User: The target is an AcrR family DNA-binding transcriptional regulator from Actinomycetes: MDRNRRILDAAAELFYEKGFHGTSVDELGTRAGVSGPAVYRHFAGKDEILAALFDEAMDILLAAVEPIHDGAGDDLERLIRHHVEFAIGNRHLVNVSQREDRSLVQPFKRRVDRRRKKYVEGWEAAVGRYLPDATSTQVSVVTQTCLGMIFSISYWPTSATKSSTLTDSVVAIALGGVDAAGR

The starting design is a 91-residue minibinder: GLESFLALLSAHFSGDPDLRRKAAESDDDAFFAFFRRAQFVRRLAAMDGTEDEFPWDDPDAHYEAFARIFPDSSMSREEFVRRFREREREE

This is the structural model for those sequences.
């Protein structure tokens, strides 16, 4: 694992534990197994590190919004499952992305906002294909409800995220809710 | 210009006095901290459409800022320019 990866992993943990403003570059270095000045050999400071974490989160999420066209139901289920697996497997990164948005330096915050909008639009497209008779307002409500439910996983007690049936249960709840909204 | 660039860099380094002190103990550490920050600020300027406001390809302009931020550094202008050119090629 290279030093950049170690620093990014340490940052996700520390920003989760102590917040962006509560974490020093020296602490990042210590957690990553390098000195504080050595962190600056790789990154311009905490603000670039935070930006890189947000980029990573958006890259992962956006990878799944393009449909494969296996059918609207299968496409939506795949998108939901991808998001659930991301939230479970990257809980520190997801939590930081939810709490530290206002700490992003401009113009990078505007870029993240545009990428989030693109992600939400991809979700709305998938929901709309699944519920072709739904109004744009209904599609938006369903989308925001699903995203909110799934992102909440990053705030759950760690013990609640250890169940082998968690992913299937959350996917079933989300799809059940989408089906109910379509009636 | 140089003064706008200095203001952005100074805000960053003044926010972490331990970094500034530790970087001043090593010319290498001071140079790398400066170079990484300058490259990041350049990317932000490019994203904002303001890249033309500073001569980013001019190592002497960068050295002027470096010398003000790290006045105790023993790195000469010539050594700074050499290292700046070297790091640019590696990117």
């Amino acid at each position: 694992m290279d030093r950049n990866r170690r620093i990014l992993d340490a940052a996700a943990e520390l920003f989760y534990e102590k917040g962006f403003h509560g974490t020093s570059v020296d602490e990042l270095g210590t957690r990553a197994g390098v000195s504080g000045p050595a962190v600056y050999r790789h990154f311009a400071g905490k603000d670039e590190i935070l930006a890189a974490l947000f980029d990573e989160a958006m890259d992962i999420l956006l990878a799944a919004v393009e449909p494969i066209h296996d059918g609207a139901g299968d496409d939506l289920e795949r998108l939901i499952r991808h998001h659930v697996e991301f939230a479970i497997g990257n809980r520190h990164l997801v939590n930081v992305s939810q709490r530290e948005d206002r700490s992003l330096v401009q113009p990078f915050k505007r870029r993240v906002d545009r990428r989030r909008k693109k992600y939400v639009e991809g979700w709305e497209a998938a929901v709309g294909r699944y519920l072709p008779d739904a109004t744009s307002t209904q599609v938006s409500v369903v989308t925001q409800t699903c995203l909110g439910m799934i992102f909440s996983i990053s705030y759950w007690p760690t013990s609640a995220t250890k169940s082998s049936t968690l992913t299937d249960s959350v996917v079933a709840i989300a799809l059940g809710g989408v089906d109910a909204a379509g009636r | 210009g140089l003064e706008s660039f200095l203001a952005l860099l100074s805000a960053h380094f003044s926010g972490d006095p331990d970094l500034r002190r530790k970087a001043a103990e090593s010319d290498d550490d001071a140079f790398f901290a400066f170079f990484r920050r300058a490259q990041f600020v350049r990317r932000l300027a490019a994203m904002d459409g303001t890249e033309d406001e500073f001569p980013w390809d001019d190592p002497d302009a960068h050295y002027e800022a470096f010398a003000r931020i790290f006045p105790d550094s023993s790195m000469s202008r010539e050594e700074f320019v050499r290292r700046f050119r070297e790091r640019e090629r590696e990117e």

Where do they meet?

Advisor: The binder's second helix lies against target D26, P37 and Y40. Its third helix runs from target R41 past A44, D47 and E48 to a patch formed by V105, P107, F108, R110 and R111. These structures and the effects of every substitution are computed, not measured.

User: Take the start as the reference, to be replaced whenever a design beats it. Is A33V+L44E expected to bind less well?

Advisor: Binder A33 has no steady contact, while L44 rests on target V105 and P107. Yes, weaker binding is predicted, and no reliable pose emerges. A carboxylate probably suits that nonpolar patch poorly, though the valine may contribute.

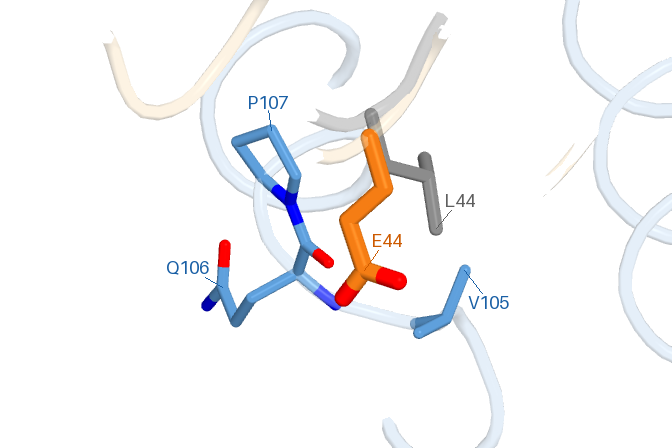
L44E is overlaid on the reference pose near target V105, Q106 and P107, with the old side chain gray, the new one orange and target residues blue. In every panel, a dashed line is a polar contact in that particular model; the text follows the consensus of the predictions, so the two can differ.

User: Assess whether L19M+R43E damages predicted binding.

Advisor: Binder L19 leans on target Y40, and R43 forms a salt bridge with target E48. Predicted binding suffers, and the binder's placement becomes uncertain. The charge reversal plausibly turns attraction to target E48 into repulsion.

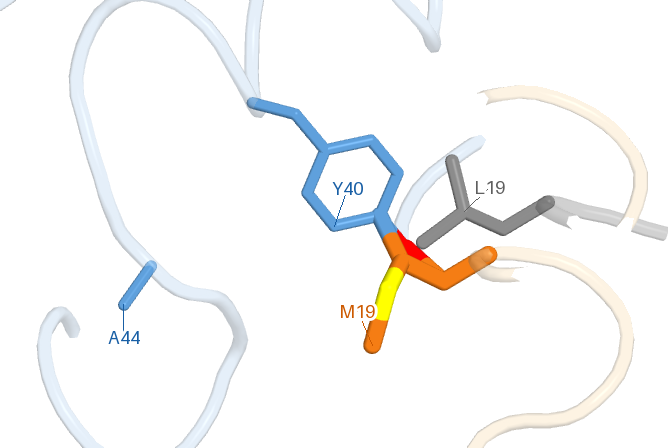
L19M is shown beside target Y40 and A44.

User: Is L19Q+R43Y predicted to hold on more tightly?

Advisor: The same contacts, with target Y40 and E48, are at stake. Seemingly not; its predicted grip loosens, with no dependable pose. Glutamine is more polar than leucine and tyrosine cannot form a salt bridge, so either could be responsible.

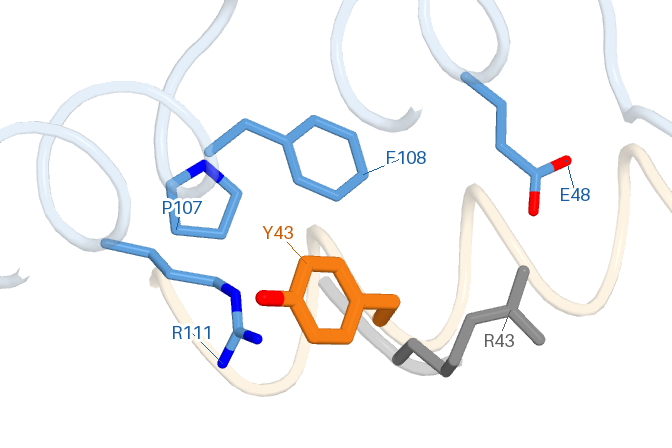
R43Y is shown with target E48, P107, F108 and R111.

User: True or false: F32D+M47R would cost some predicted binding.

Advisor: Binder F32 lies against target R41, and M47 nestles among target P107, F108 and R111. True, binding is predicted to weaken, and the pose is unresolved. Both substitutions replace nonpolar packing with charge, and the new arginine may be repelled by target R110 and R111.

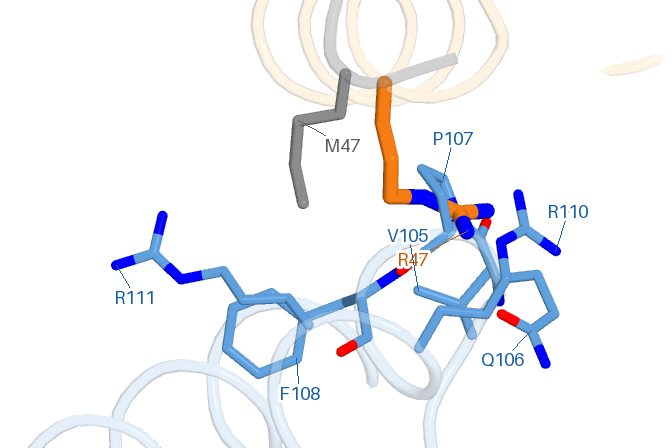
M47R is overlaid on the reference pose near target P107, F108, R110 and R111.

User: Which direction does computed affinity move with E25L+R37K?

Advisor: Binder E25 has no stable contact, while R37 touches target A44 and pairs with target D47. Predicted affinity moves sharply upward, making this the reference.

Binder L25 now covers target P37, and K37 gives up the salt bridge but hydrogen-bonds to the backbone of target A44. Binder D18 moves away from the like charge of target D26 to meet target S24 and V25, while binder H12 loses its contacts. Added nonpolar packing and reduced repulsion could explain the gain, but neither substitution is tested alone.

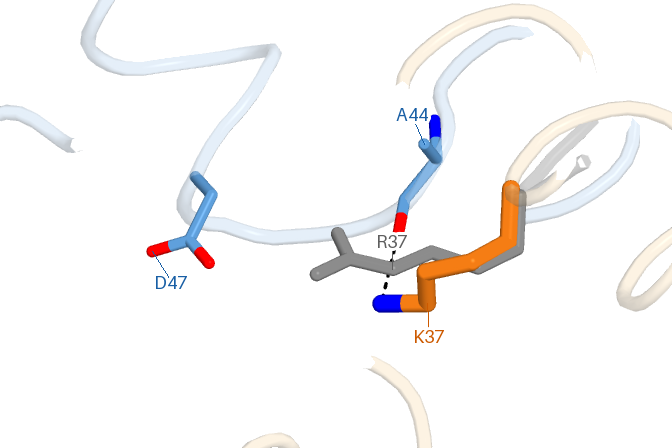
R37K is shown with target A44 and D47.

User: Is A33L+D48E expected to bind less well than this reference?

Advisor: Binder A33 now sits against target Y40, and D48 touches target P107 and pairs with target R110. Yes, much weaker binding is predicted, with no trustworthy pose. Leucine may crowd the tyrosine, or glutamate's extra length may misplace an otherwise suitable charge.

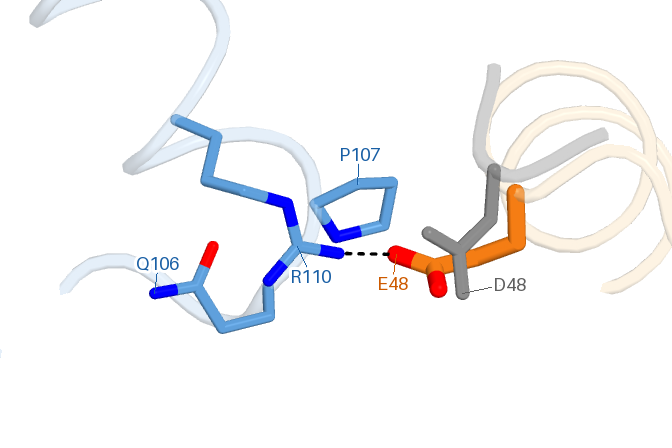
D48E is shown with target Q106, P107 and R110.

User: Assess whether D16F+L44T damages predicted binding.

Advisor: Binder D16, in a loop, hydrogen-bonds to target Y40, and L44 covers target V105 and P107. Modelled binding suffers badly, and no clear pose remains. Phenylalanine cannot make that hydrogen bond, and threonine offers less nonpolar surface than leucine, so both may hurt.

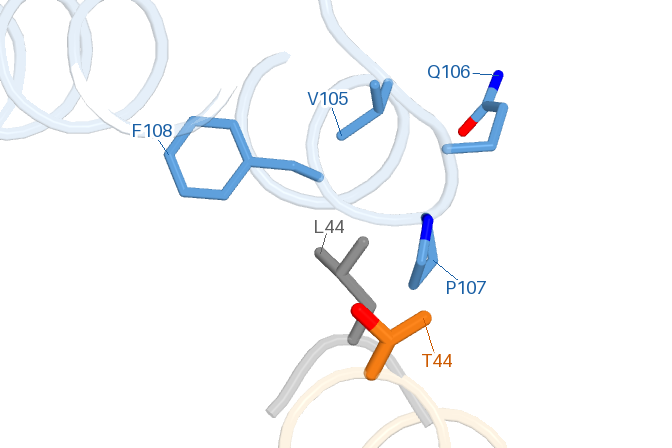
L44T is overlaid on the reference pose beside target V105, Q106, P107 and F108.

User: Is F32Y+K37T predicted to hold on more tightly?

Advisor: Binder F32 contacts target R41, and K37 bonds to the backbone of target A44. Seemingly not; the computed grip loosens greatly, leaving the placement uncertain. Threonine is probably too short to replace lysine there, and tyrosine's hydroxyl may be hard to accommodate.

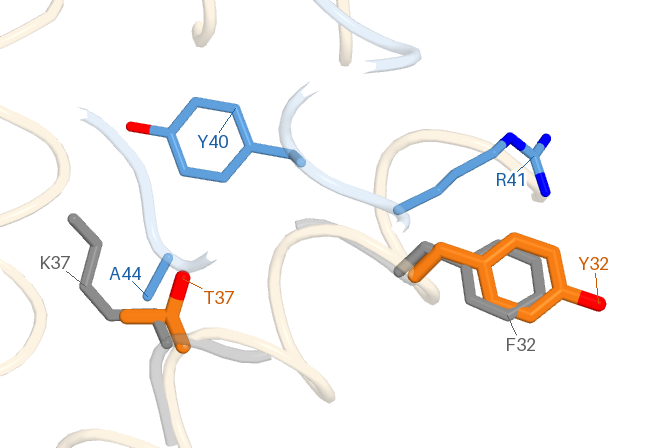
F32Y+K37T is shown with target Y40, R41 and A44.

User: True or false: L19A+F32W would cost some modelled binding.

Advisor: Binder L19 rests on target Y40, and F32 on target R41. False; it gains predicted binding and becomes the reference.

Both new residues keep those partners. Binder K22 gains a salt bridge to target D26 and contact with target G36, and binder D18 takes over from D16 in bonding to target Y40. Tryptophan's broader ring likely makes a better platform for arginine, while alanine may let the second helix settle differently.

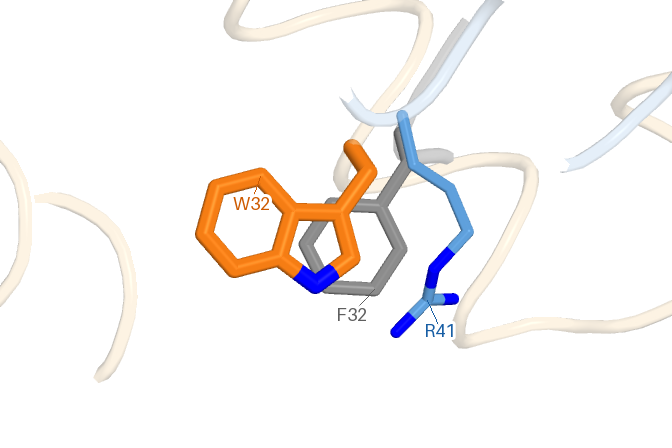
F32W is shown against target R41.

User: Which direction does computed affinity move with D16E+A33I?

Advisor: In this reference, binder D16 only grazes target Y40 and A44, and A33 just brushes target Y40. Expected affinity moves downward.

Binder E16 reaches target V25 and K46, and I33 presses on target Y40. However, binder D18 loses its hydrogen bond to that tyrosine, A19 its packing there, and K22 its salt bridge, although binder R21 picks up target D26. The larger side chains seem to win contacts by disturbing a better arrangement.

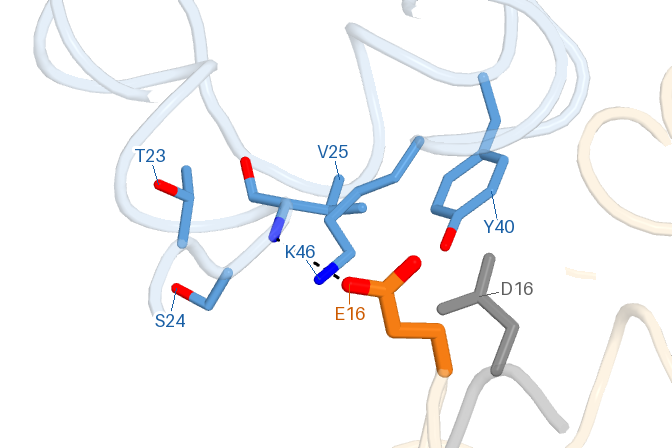
D16E is shown near target V25, Y40 and K46, with the old binder overlaid on the new pose.

User: Is A19L+K37R expected to bind less well?

Advisor: Binder A19 touches target Y40, and K37 bonds to the backbone of target A44; both revert to their starting residues. Yes, weaker binding is predicted.

Binder R37 trades the backbone bond for a salt bridge with target D47. Binder L19 still meets target Y40, but K22 slips off target G36 and Y40. The restored salt bridge apparently does not make up for these losses.

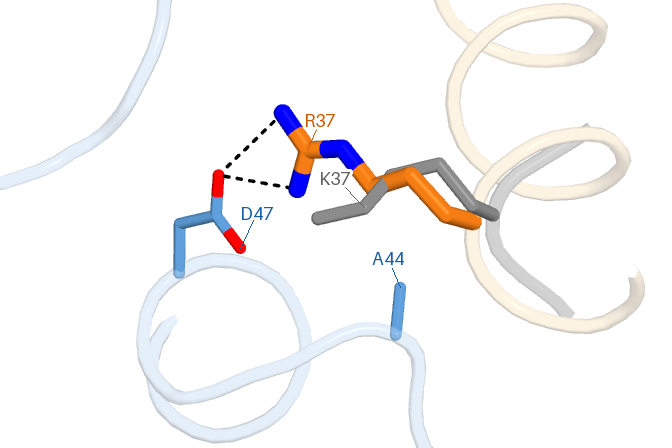
K37R is shown with target A44 and D47.

User: Assess whether D28S+R36I damages modelled binding.

Advisor: Binder D28 pairs with target R41, while R36 bonds to that residue's backbone and lies along target R41, H42 and F43. Predicted binding suffers severely, with no convincing pose. Serine lacks the charge and isoleucine's side chain cannot donate a hydrogen bond, so the hold around target R41 probably unravels.

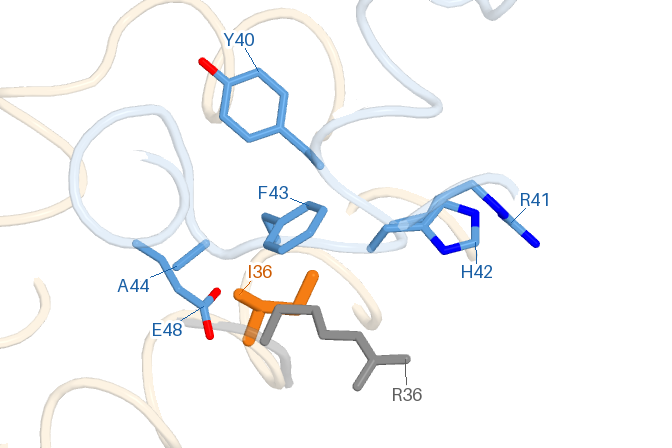
R36I is overlaid on the reference pose near target R41, H42, F43 and A44.

User: Is D29W+R36E predicted to hold on more tightly?

Advisor: Binder D29 makes another salt bridge to target R41, whose backbone binder R36 holds. Seemingly not; the modelled grip is far looser and the pose uncertain. Tryptophan removes a complementary charge, and glutamate is likely a poor partner for a backbone carbonyl.

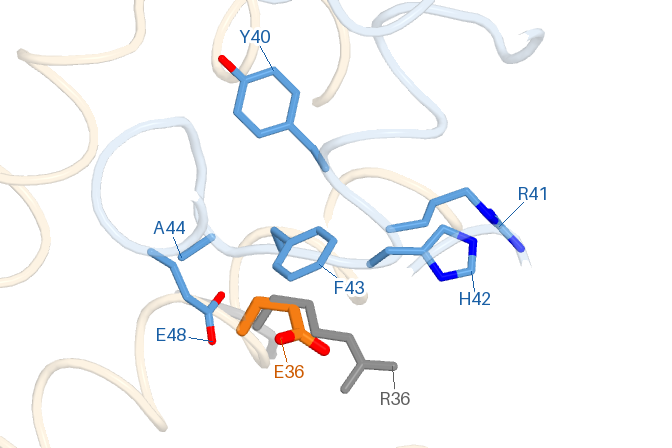
R36E is overlaid on the reference pose near target R41, H42, F43 and E48.

User: True or false: L2S+W32F would cost some computed binding.

Advisor: Binder L2, in the first helix, has no lasting target contact, and W32 lies against target R41. True, much of the predicted binding is lost.

Binder F32 still touches target R41 and S2 remains unengaged, so the contacts don't explain the drop. The smaller ring may cover less of the arginine, or serine may weaken the binder's own fold.

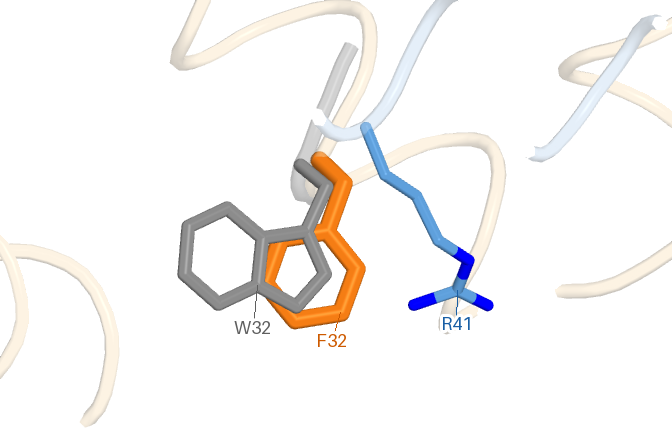
W32F is shown against target R41.

User: Which direction does predicted affinity move with S14D+K22Y?

Advisor: Binder S14 has no steady partner, while K22 pairs with target D26 and touches target G36, P37 and Y40. Computed affinity moves upward, and this design becomes the reference.

Binder Y22 keeps that packing, adds target V25, and hydrogen-bonds to both the side chain and backbone of target D26. Binder D16 replaces D18 in bonding to target Y40. Tyrosine's combination of ring and hydroxyl plausibly outweighs the lost salt bridge, though binder D14, still without steady contact, could help indirectly.

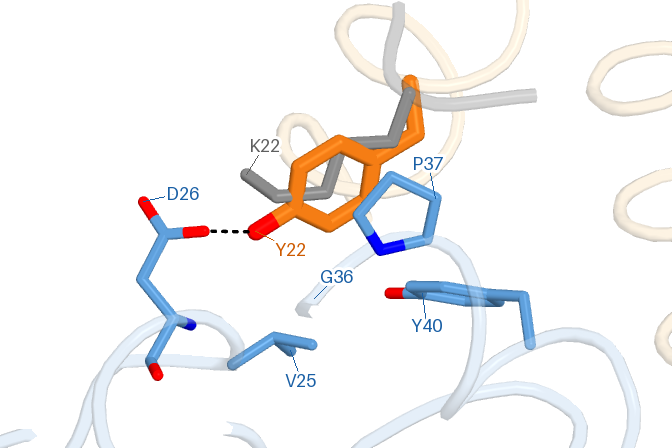
K22Y is shown with target V25, D26, G36, P37 and Y40.

User: Is D16E+R36A expected to bind less well?

Advisor: Binder D16 touches and hydrogen-bonds to target Y40, and R36 spans target R41 through A44, bonding to the backbone. Yes, far weaker binding is predicted, without a settled pose. Alanine cannot replace arginine's reach or hydrogen bond, which is the likely cause, but the longer acid may also interfere.

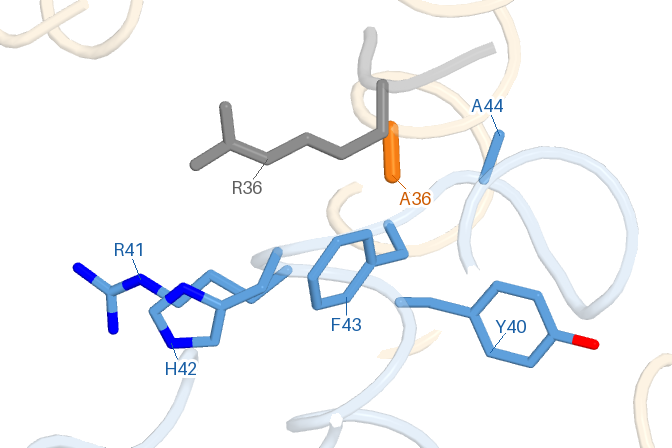
R36A is shown with target Y40, R41, H42, F43 and A44.

User: Which design comes out best overall?

Advisor: The one carrying S14D+L19A+K22Y+E25L+F32W+R37K. Its interface is confidently modelled, and it is predicted to bind far better than the start.

Its sequence is: GLESFLALLSAHFDGDPDARRYAALSDDDAFWAFFRKAQFVRRLAAMDGTEDEFPWDDPDAHYEAFARIFPDSSMSREEFVRRFREREREE

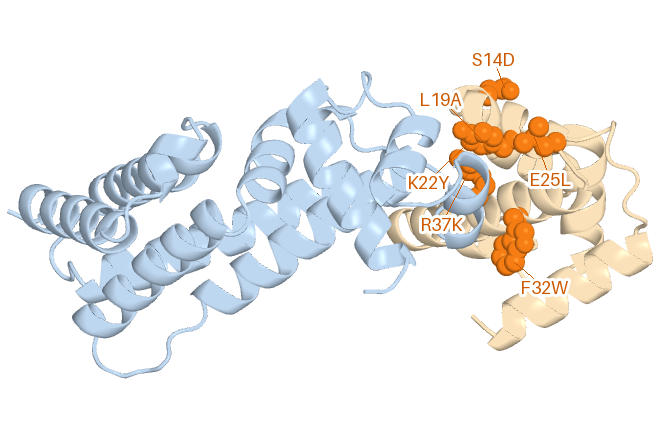
The whole complex shows the target in pale blue and the binder in pale orange, with side chains that differ from the start as orange spheres.

User: What does this target want from a binder?

Advisor: At the centre, the predictions favor surrounding target R41 with acids at binder positions 28 and 29, tryptophan at 32, and arginine at 36 to bond to its backbone. Nearby, they favor lysine at 37, reaching the backbone of target A44.

Around target P37 and Y40, they favor binder Y22 for packing and hydrogen bonds, nonpolar L25, small residues at 19 and 33, and a short acid at 16. At the other end, binder F40, L44 and M47 cover the surface from target A44 to V105, P107 and F108, flanked by binder R43 pairing with target E48 and binder D48 with target R110.

They disfavor polar or charged replacements at binder 44 and 47, loss of the arginine at 36 or 43, and extra bulk at 33. A salt bridge is not always worth keeping, since two improved designs give one up. Because substitutions come in pairs, each preference is an inference, and the case for binder F40 rests on its contacts alone.